A tryptophan on one of the target's strands lay at the heart of this site, with a phenylalanine on another strand and a helix bearing leucine, arginine and lysine close by. The target was an NYN domain-containing protein from the PVC group, possibly just one domain of it. All structures and binding effects here were computed, not measured.

The target sequence: MRPEWLIIDGYNLLHCIAELKVLLNGEIGLARHKLVRMVEATAHRMAPQTTIVFDGREQGQDAALTSKHLEIFFSPGKHTADTVIERLVAKFPAPGKILVVTSDRAEANTVLSDGAQVMSCPEFLAQCNMDARKTVPKQTRPGQVPRLGDLFPDGI

The starting design, a 93-residue minibinder: DDELERRLAGMSLRARFRTFIYDLVADSDASAEEKAELSERAFEVFDAYQRAVDADGSPDERTAFHERIWEAFEPALPEDLRRLLAERRRRRQ

Structure prediction before any mutation:
């Protein structure tokens, strides 16, 4: 069944990406920006609407990251991202049309019991990596095997 | 918390609206470029209406918007989209 709404647990996914995880201690806004850039094409391919939920109070920058097909939501005050996601699933009239991206086992079990679909963060990132490779042009023709020196004659 | 619940209901409503528009436009004979343009116009109208209700609406007006979206919103759709909706309803009967 093709989902209508992709909901991503933002920091849960971000923690699965080593190069972005290191930014969380001092450049959290950059980490979120890079996450959005990394996932937006794949997210749009998988569903017509995507929401990334972050817990925390990093308000004021949401409009810069939001696009026509991808929304950023910061859970308020005392509410965690998993609480927000679980409420969204529970209140949606057709929960089977929601795909939740998370590797948090408790969150996954809760949204599954409410009828939503779940994809782990590694599975989702594999999709992102496959889509990124499709956009990289290949310059080697079939039946011809270039040597590394032919591509980089100065030795870089 | 009533404000959190209203925000979540708005997100859910937006997702349902966008899916409905994609399905409506997909049923048409329009070109891919025309379908994208129709969808974008519908999304712009919805987002503008929702922003106006969020900015100036009382809690009661925001609740009414979420409960009666189609009654409030269908007349505000661009005329070409309203014609597509009427044609789809006729074909499905």

The binder's first helix laid L4, L8, M11 and A15 across a patch formed by the target's W5, F73 and L88. Every mutation was made in the binder, and each mutant was compared with the template, the best design up to that point.

A9D with A52R was predicted to boost binding. On the first helix, A9 had made no steady contact, whereas aspartate formed a salt bridge with the target's K91. Position 52, on the second helix, stayed out of contact, so the bridge was the likelier cause. This mutant became the template.

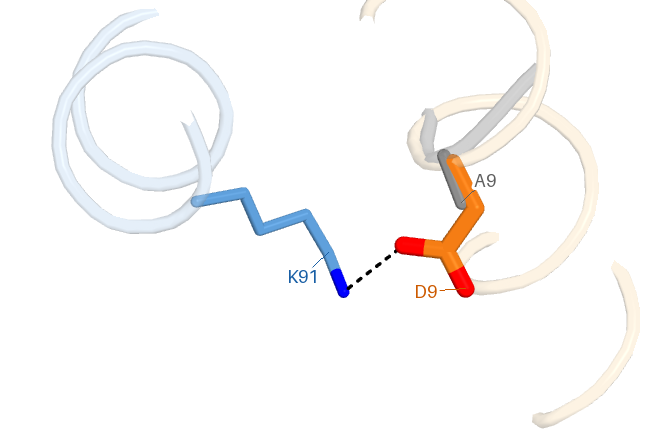
A9D beside target K91, with the old side chain gray, the new one orange and target residues blue. Only one of the repeated predictions is pictured each time, with dashes for its possible hydrogen bonds; the description keeps to bonds found in a majority of the models.

R18E with T19H gave a large predicted loss. R18 had hydrogen-bonded to the target's Q49, H69 and K68 backbone; glutamate merely grazed P48. H19 gained a hydrogen bond to target E4, but binder M11 lost its packing on W5 and L88. Reversing the charge at 18 may have removed an anchor.

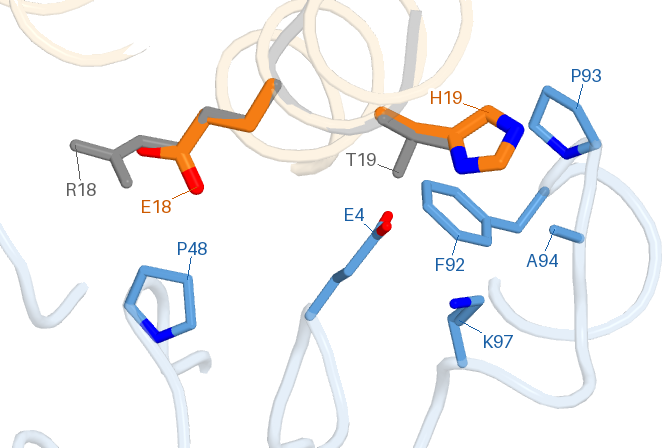
T19H and R18E near target E4, P48 and F92, with the old binder laid onto the new pose.

R7E with A15G was strongly disfavored by the calculation. R7 had rested on the target's F73 and A15 on W5, but the mutant could not be placed reliably, leaving no contacts to interpret. Glycine removes a methyl group and tends to loosen helices, which may have contributed.

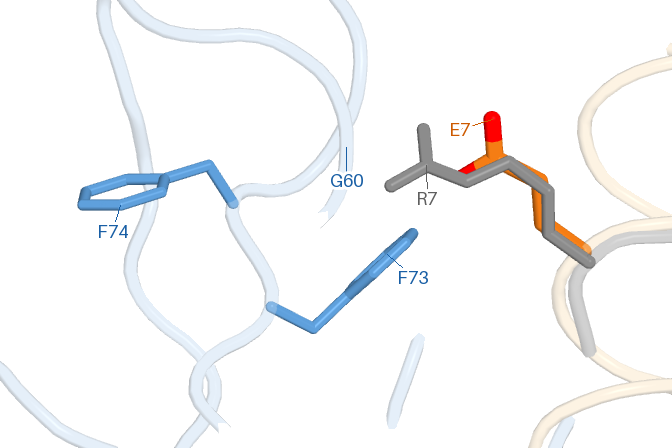
R7E with target G60, F73 and F74.

L4I with S12A left predicted binding about the same. Isoleucine kept the target's P76 and H79 but lost F73, while alanine settled against K91 where serine had only brushed the surface. Neither was kept.

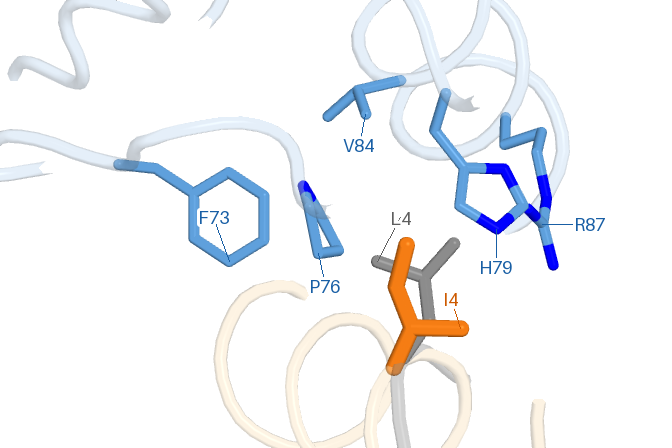
L4I with target F73, P76 and H79.

S12V with Y22H produced a predicted gain. Valine packed against the target's W5, K91 and F92, plausibly filling a nonpolar space that serine had left open. Farther along the helix, H22 kept tyrosine's packing on target P48 and traded a hydrogen bond to H69 for one to E4. Either could have helped, and both entered the template.

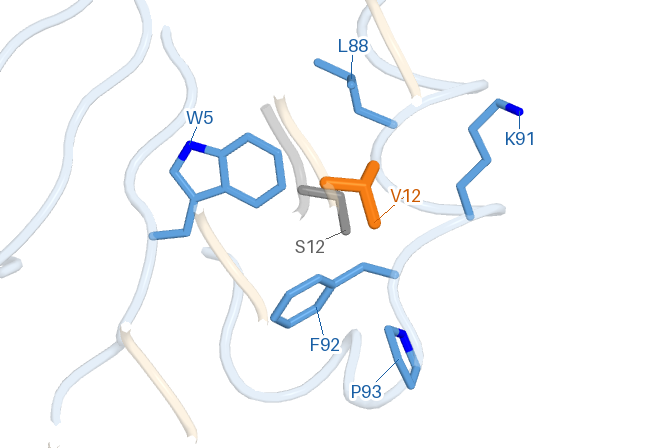
S12V among target W5, K91 and F92.

With M11R and E44N, predicted binding was essentially unchanged, and the template stood. Methionine had touched the target's W5, T51, E71, F73 and L88. Arginine kept F73 and formed a salt bridge with E71, perhaps offsetting the lost packing. On the second helix, N44 gave up a salt bridge to target K68.

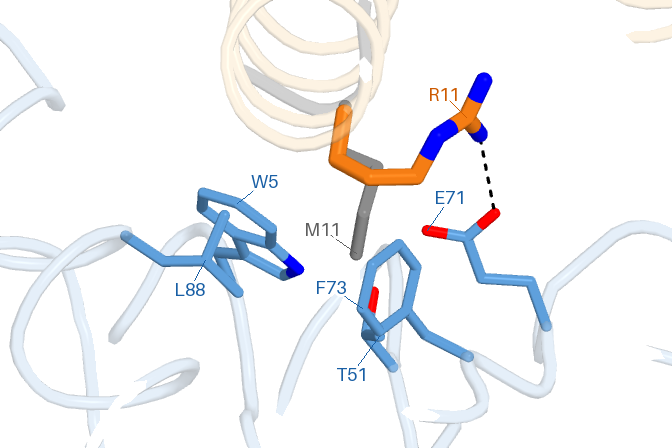
M11R with target W5, E71, F73 and L88.

M11R with A15E was predicted to diminish binding. R11 again paired with the target's E71, while E15 lay against W5, Q49 and F92, and binder R18 lost its bond to the K68 backbone. Since M11R had just been tolerated, suspicion fell on the glutamate, a charge pressed against aromatic rings.

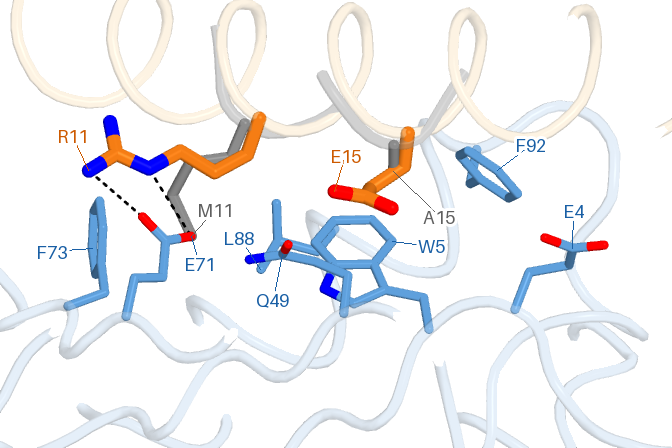
M11R and A15E with target W5, Q49, E71 and F92.

E5D with E40D made no real difference to predicted binding, and neither was retained. D5 preserved salt bridges to the target's R87 and K91, and D40, on the second helix, preserved one to K68. These flexible, positively charged partners apparently accommodated shorter acids.

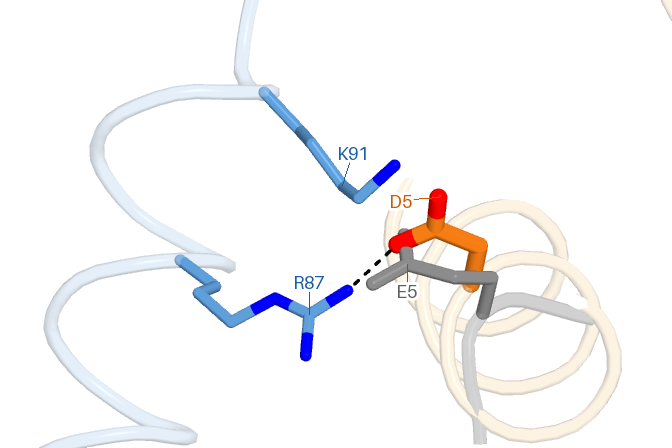
E5D with target R87 and K91.

L8F with R16Y was also neutral in the calculation. Phenylalanine kept leucine's contacts with the target's F73, R87, L88 and K91 and added V84, though binder L4 came off F73. Tyrosine packed on target F92 and P93 just as arginine had. The template remained as it was.

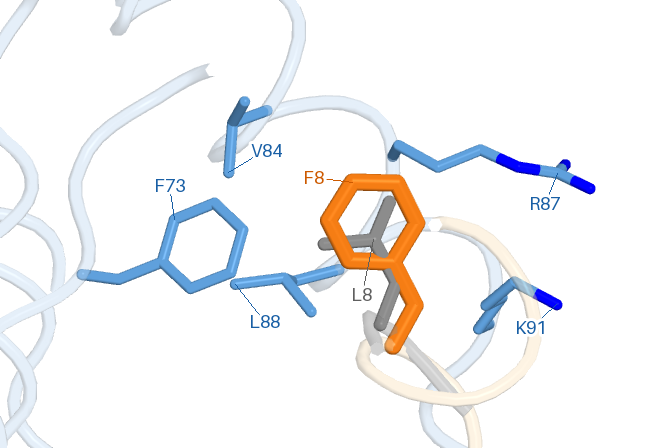
L8F with target F73, V84, R87 and L88.

L4Q with R18P sharply reduced predicted binding. Of leucine's partners on the target, polar glutamine kept only P76. Proline lost arginine's packing on Q49 and its bonds to the P48 and K68 backbone. It also lacks the amide hydrogen a helix needs, so it may have distorted the main binding helix.

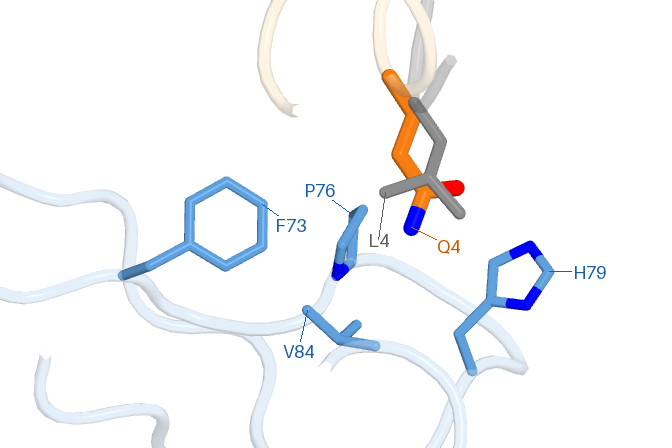
L4Q with target F73, P76 and H79.

R7Q with T19A was favored by the calculation and became the template. Glutamine still lay on the target's F73, and alanine still touched E4, though no longer K97. Nearby, binder R18 gained packing on P48 and a hydrogen bond to Q49, while releasing the K68 backbone. Alanine may have steadied the helix or let it sit differently, but the contacts offered no clear explanation.

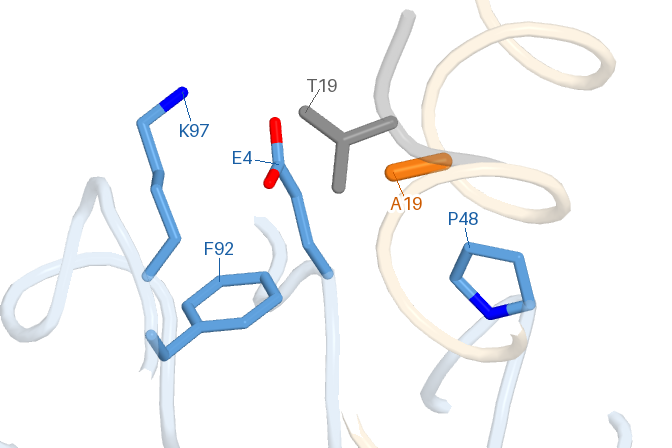
T19A with target E4, P48, F92 and K97.

Q7R with A15G brought a predicted loss. The restored arginine packed on the target's F73 as glutamine had. Glycine, however, lost alanine's contact with W5 and only skimmed Q49 and F92, and binder V12 left W5 too. That suggested a role for the methyl group, although the reversal at 7 could have shared the blame.

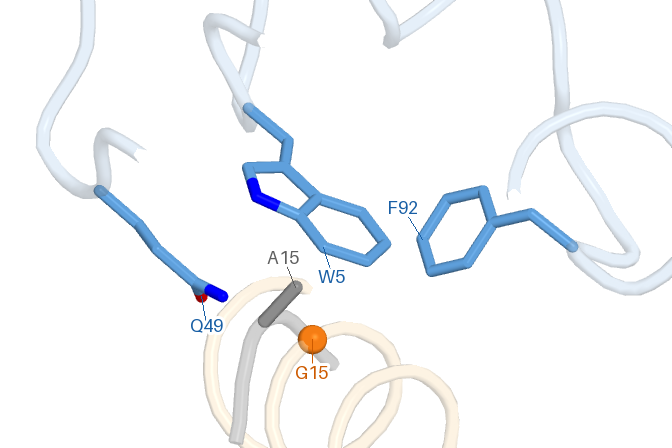
A15G with target W5, Q49 and F92.

L8F with A15L was predicted to diminish binding greatly. L15 touched the target's W5, but binder M11 lost that contact, and positions 4, 7 and 8 all came off F73. L8F had been tolerated in an earlier template, so the likelier explanation was that leucine at 15 was too bulky and pried the helix away.

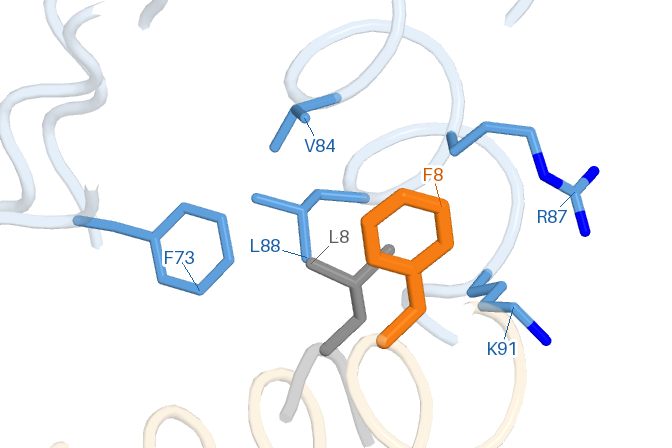
L8F with target F73, V84, R87 and K91.

For A26E with F43M, the calculation showed little change. Position 26, on the first helix, made no steady contact in either form, and methionine on the second helix lost only a glancing touch with the target's P48. These peripheral mutations were not carried forward.

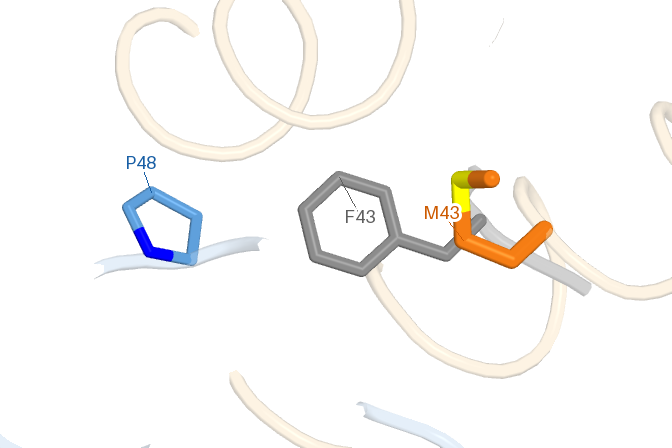
F43M near target P48.

Predicted binding held level with R18K and L81V, so the template was kept. Lysine retained the packing on the target's P48 and Q49 and the hydrogen bond to Q49, though not the bond to the P48 backbone. Position 81, on the fifth helix, made no steady contact. A long, positive hydrogen-bond donor seemed sufficient at 18.

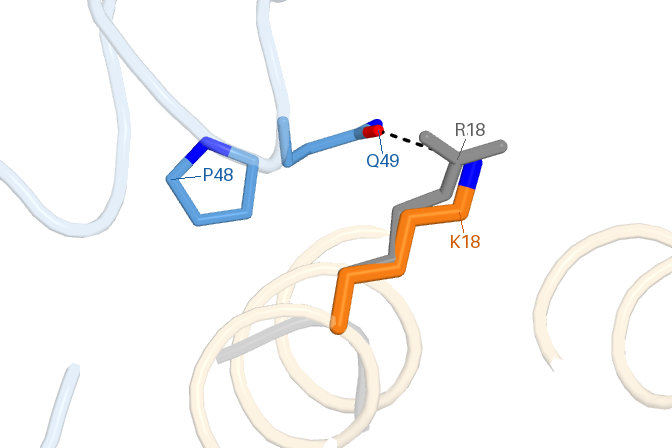
R18K with target P48 and Q49.

D1N with L4I gave neither a predicted gain nor a loss, and was set aside. At the binder's tip, asparagine dropped a hydrogen bond to the target's H79, and isoleucine again held P76 and H79 without F73. Both lost contacts appeared dispensable.

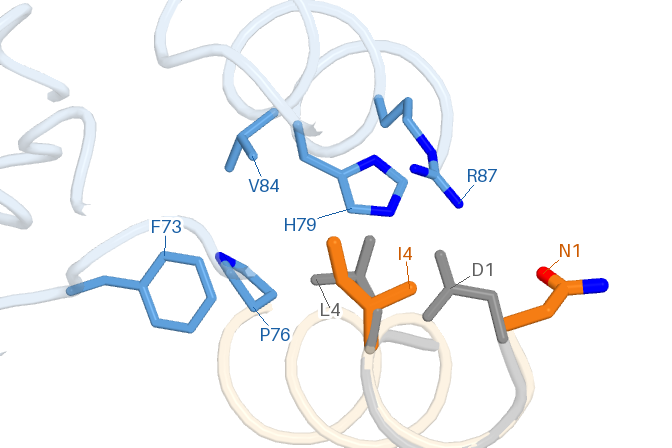
L4I and D1N with target F73, P76 and H79.

L4F with E5Q left predicted binding much as it was. Phenylalanine kept leucine's partners and also reached the target's V84 and R87, while glutamine replaced the salt bridges to R87 and K91 with a hydrogen bond to K91. Extra packing may have balanced the lost charge, or neither may have mattered much.

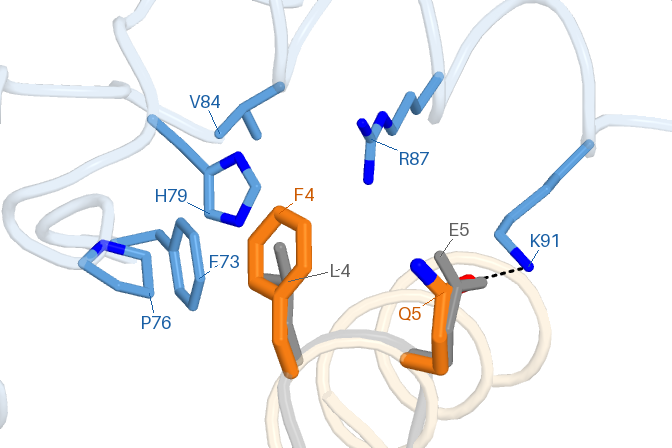
L4F and E5Q with target F73, V84, R87 and K91.

The best design overall was therefore the template carrying R7Q, A9D, S12V, T19A, Y22H and A52R. Its predicted binding was far better than the starting design's, and its interface was modelled with confidence.

Its sequence: DDELERQLDGMVLRARFRAFIHDLVADSDASAEEKAELSERAFEVFDAYQRRVDADGSPDERTAFHERIWEAFEPALPEDLRRLLAERRRRRQ

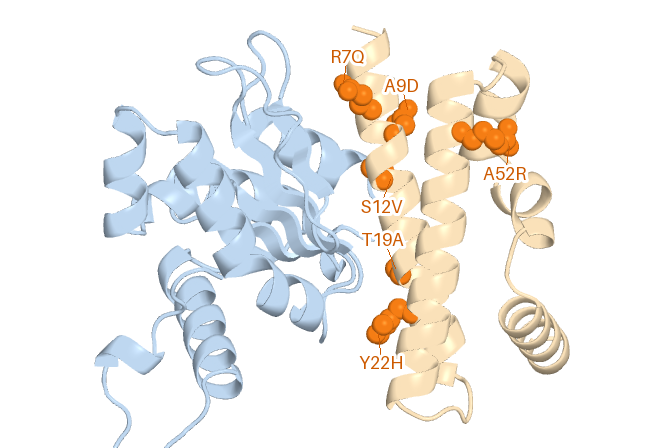
The final complex, with the target pale blue, the binder pale orange and side chains that differ from the start as orange spheres.

So what did this target want? Mutations came in pairs, so single-position lessons remained inferences, but the predictions favored one helix lying closely across the target's W5, F73 and L88. Nonpolar side chains at binder positions 4, 8, 11 and 12 carried that packing, with some latitude: isoleucine or phenylalanine at 4, and in certain pairings phenylalanine at 8 or arginine at 11. Position 15, against the tryptophan, appeared to need alanine.

Around that core, the predictions favored acids at binder positions 5 and 9, facing the target's R87 and K91, and arginine or lysine at 18, reaching P48 and Q49. Glutamine at 7, alanine at 19 and histidine at 22 completed the preferred face. The choices to avoid were glycine, glutamate or leucine at 15 and glutamate or proline at 18, along with, less certainly, their partners in those mutants: glutamine at 4, glutamate at 7 and histidine at 19.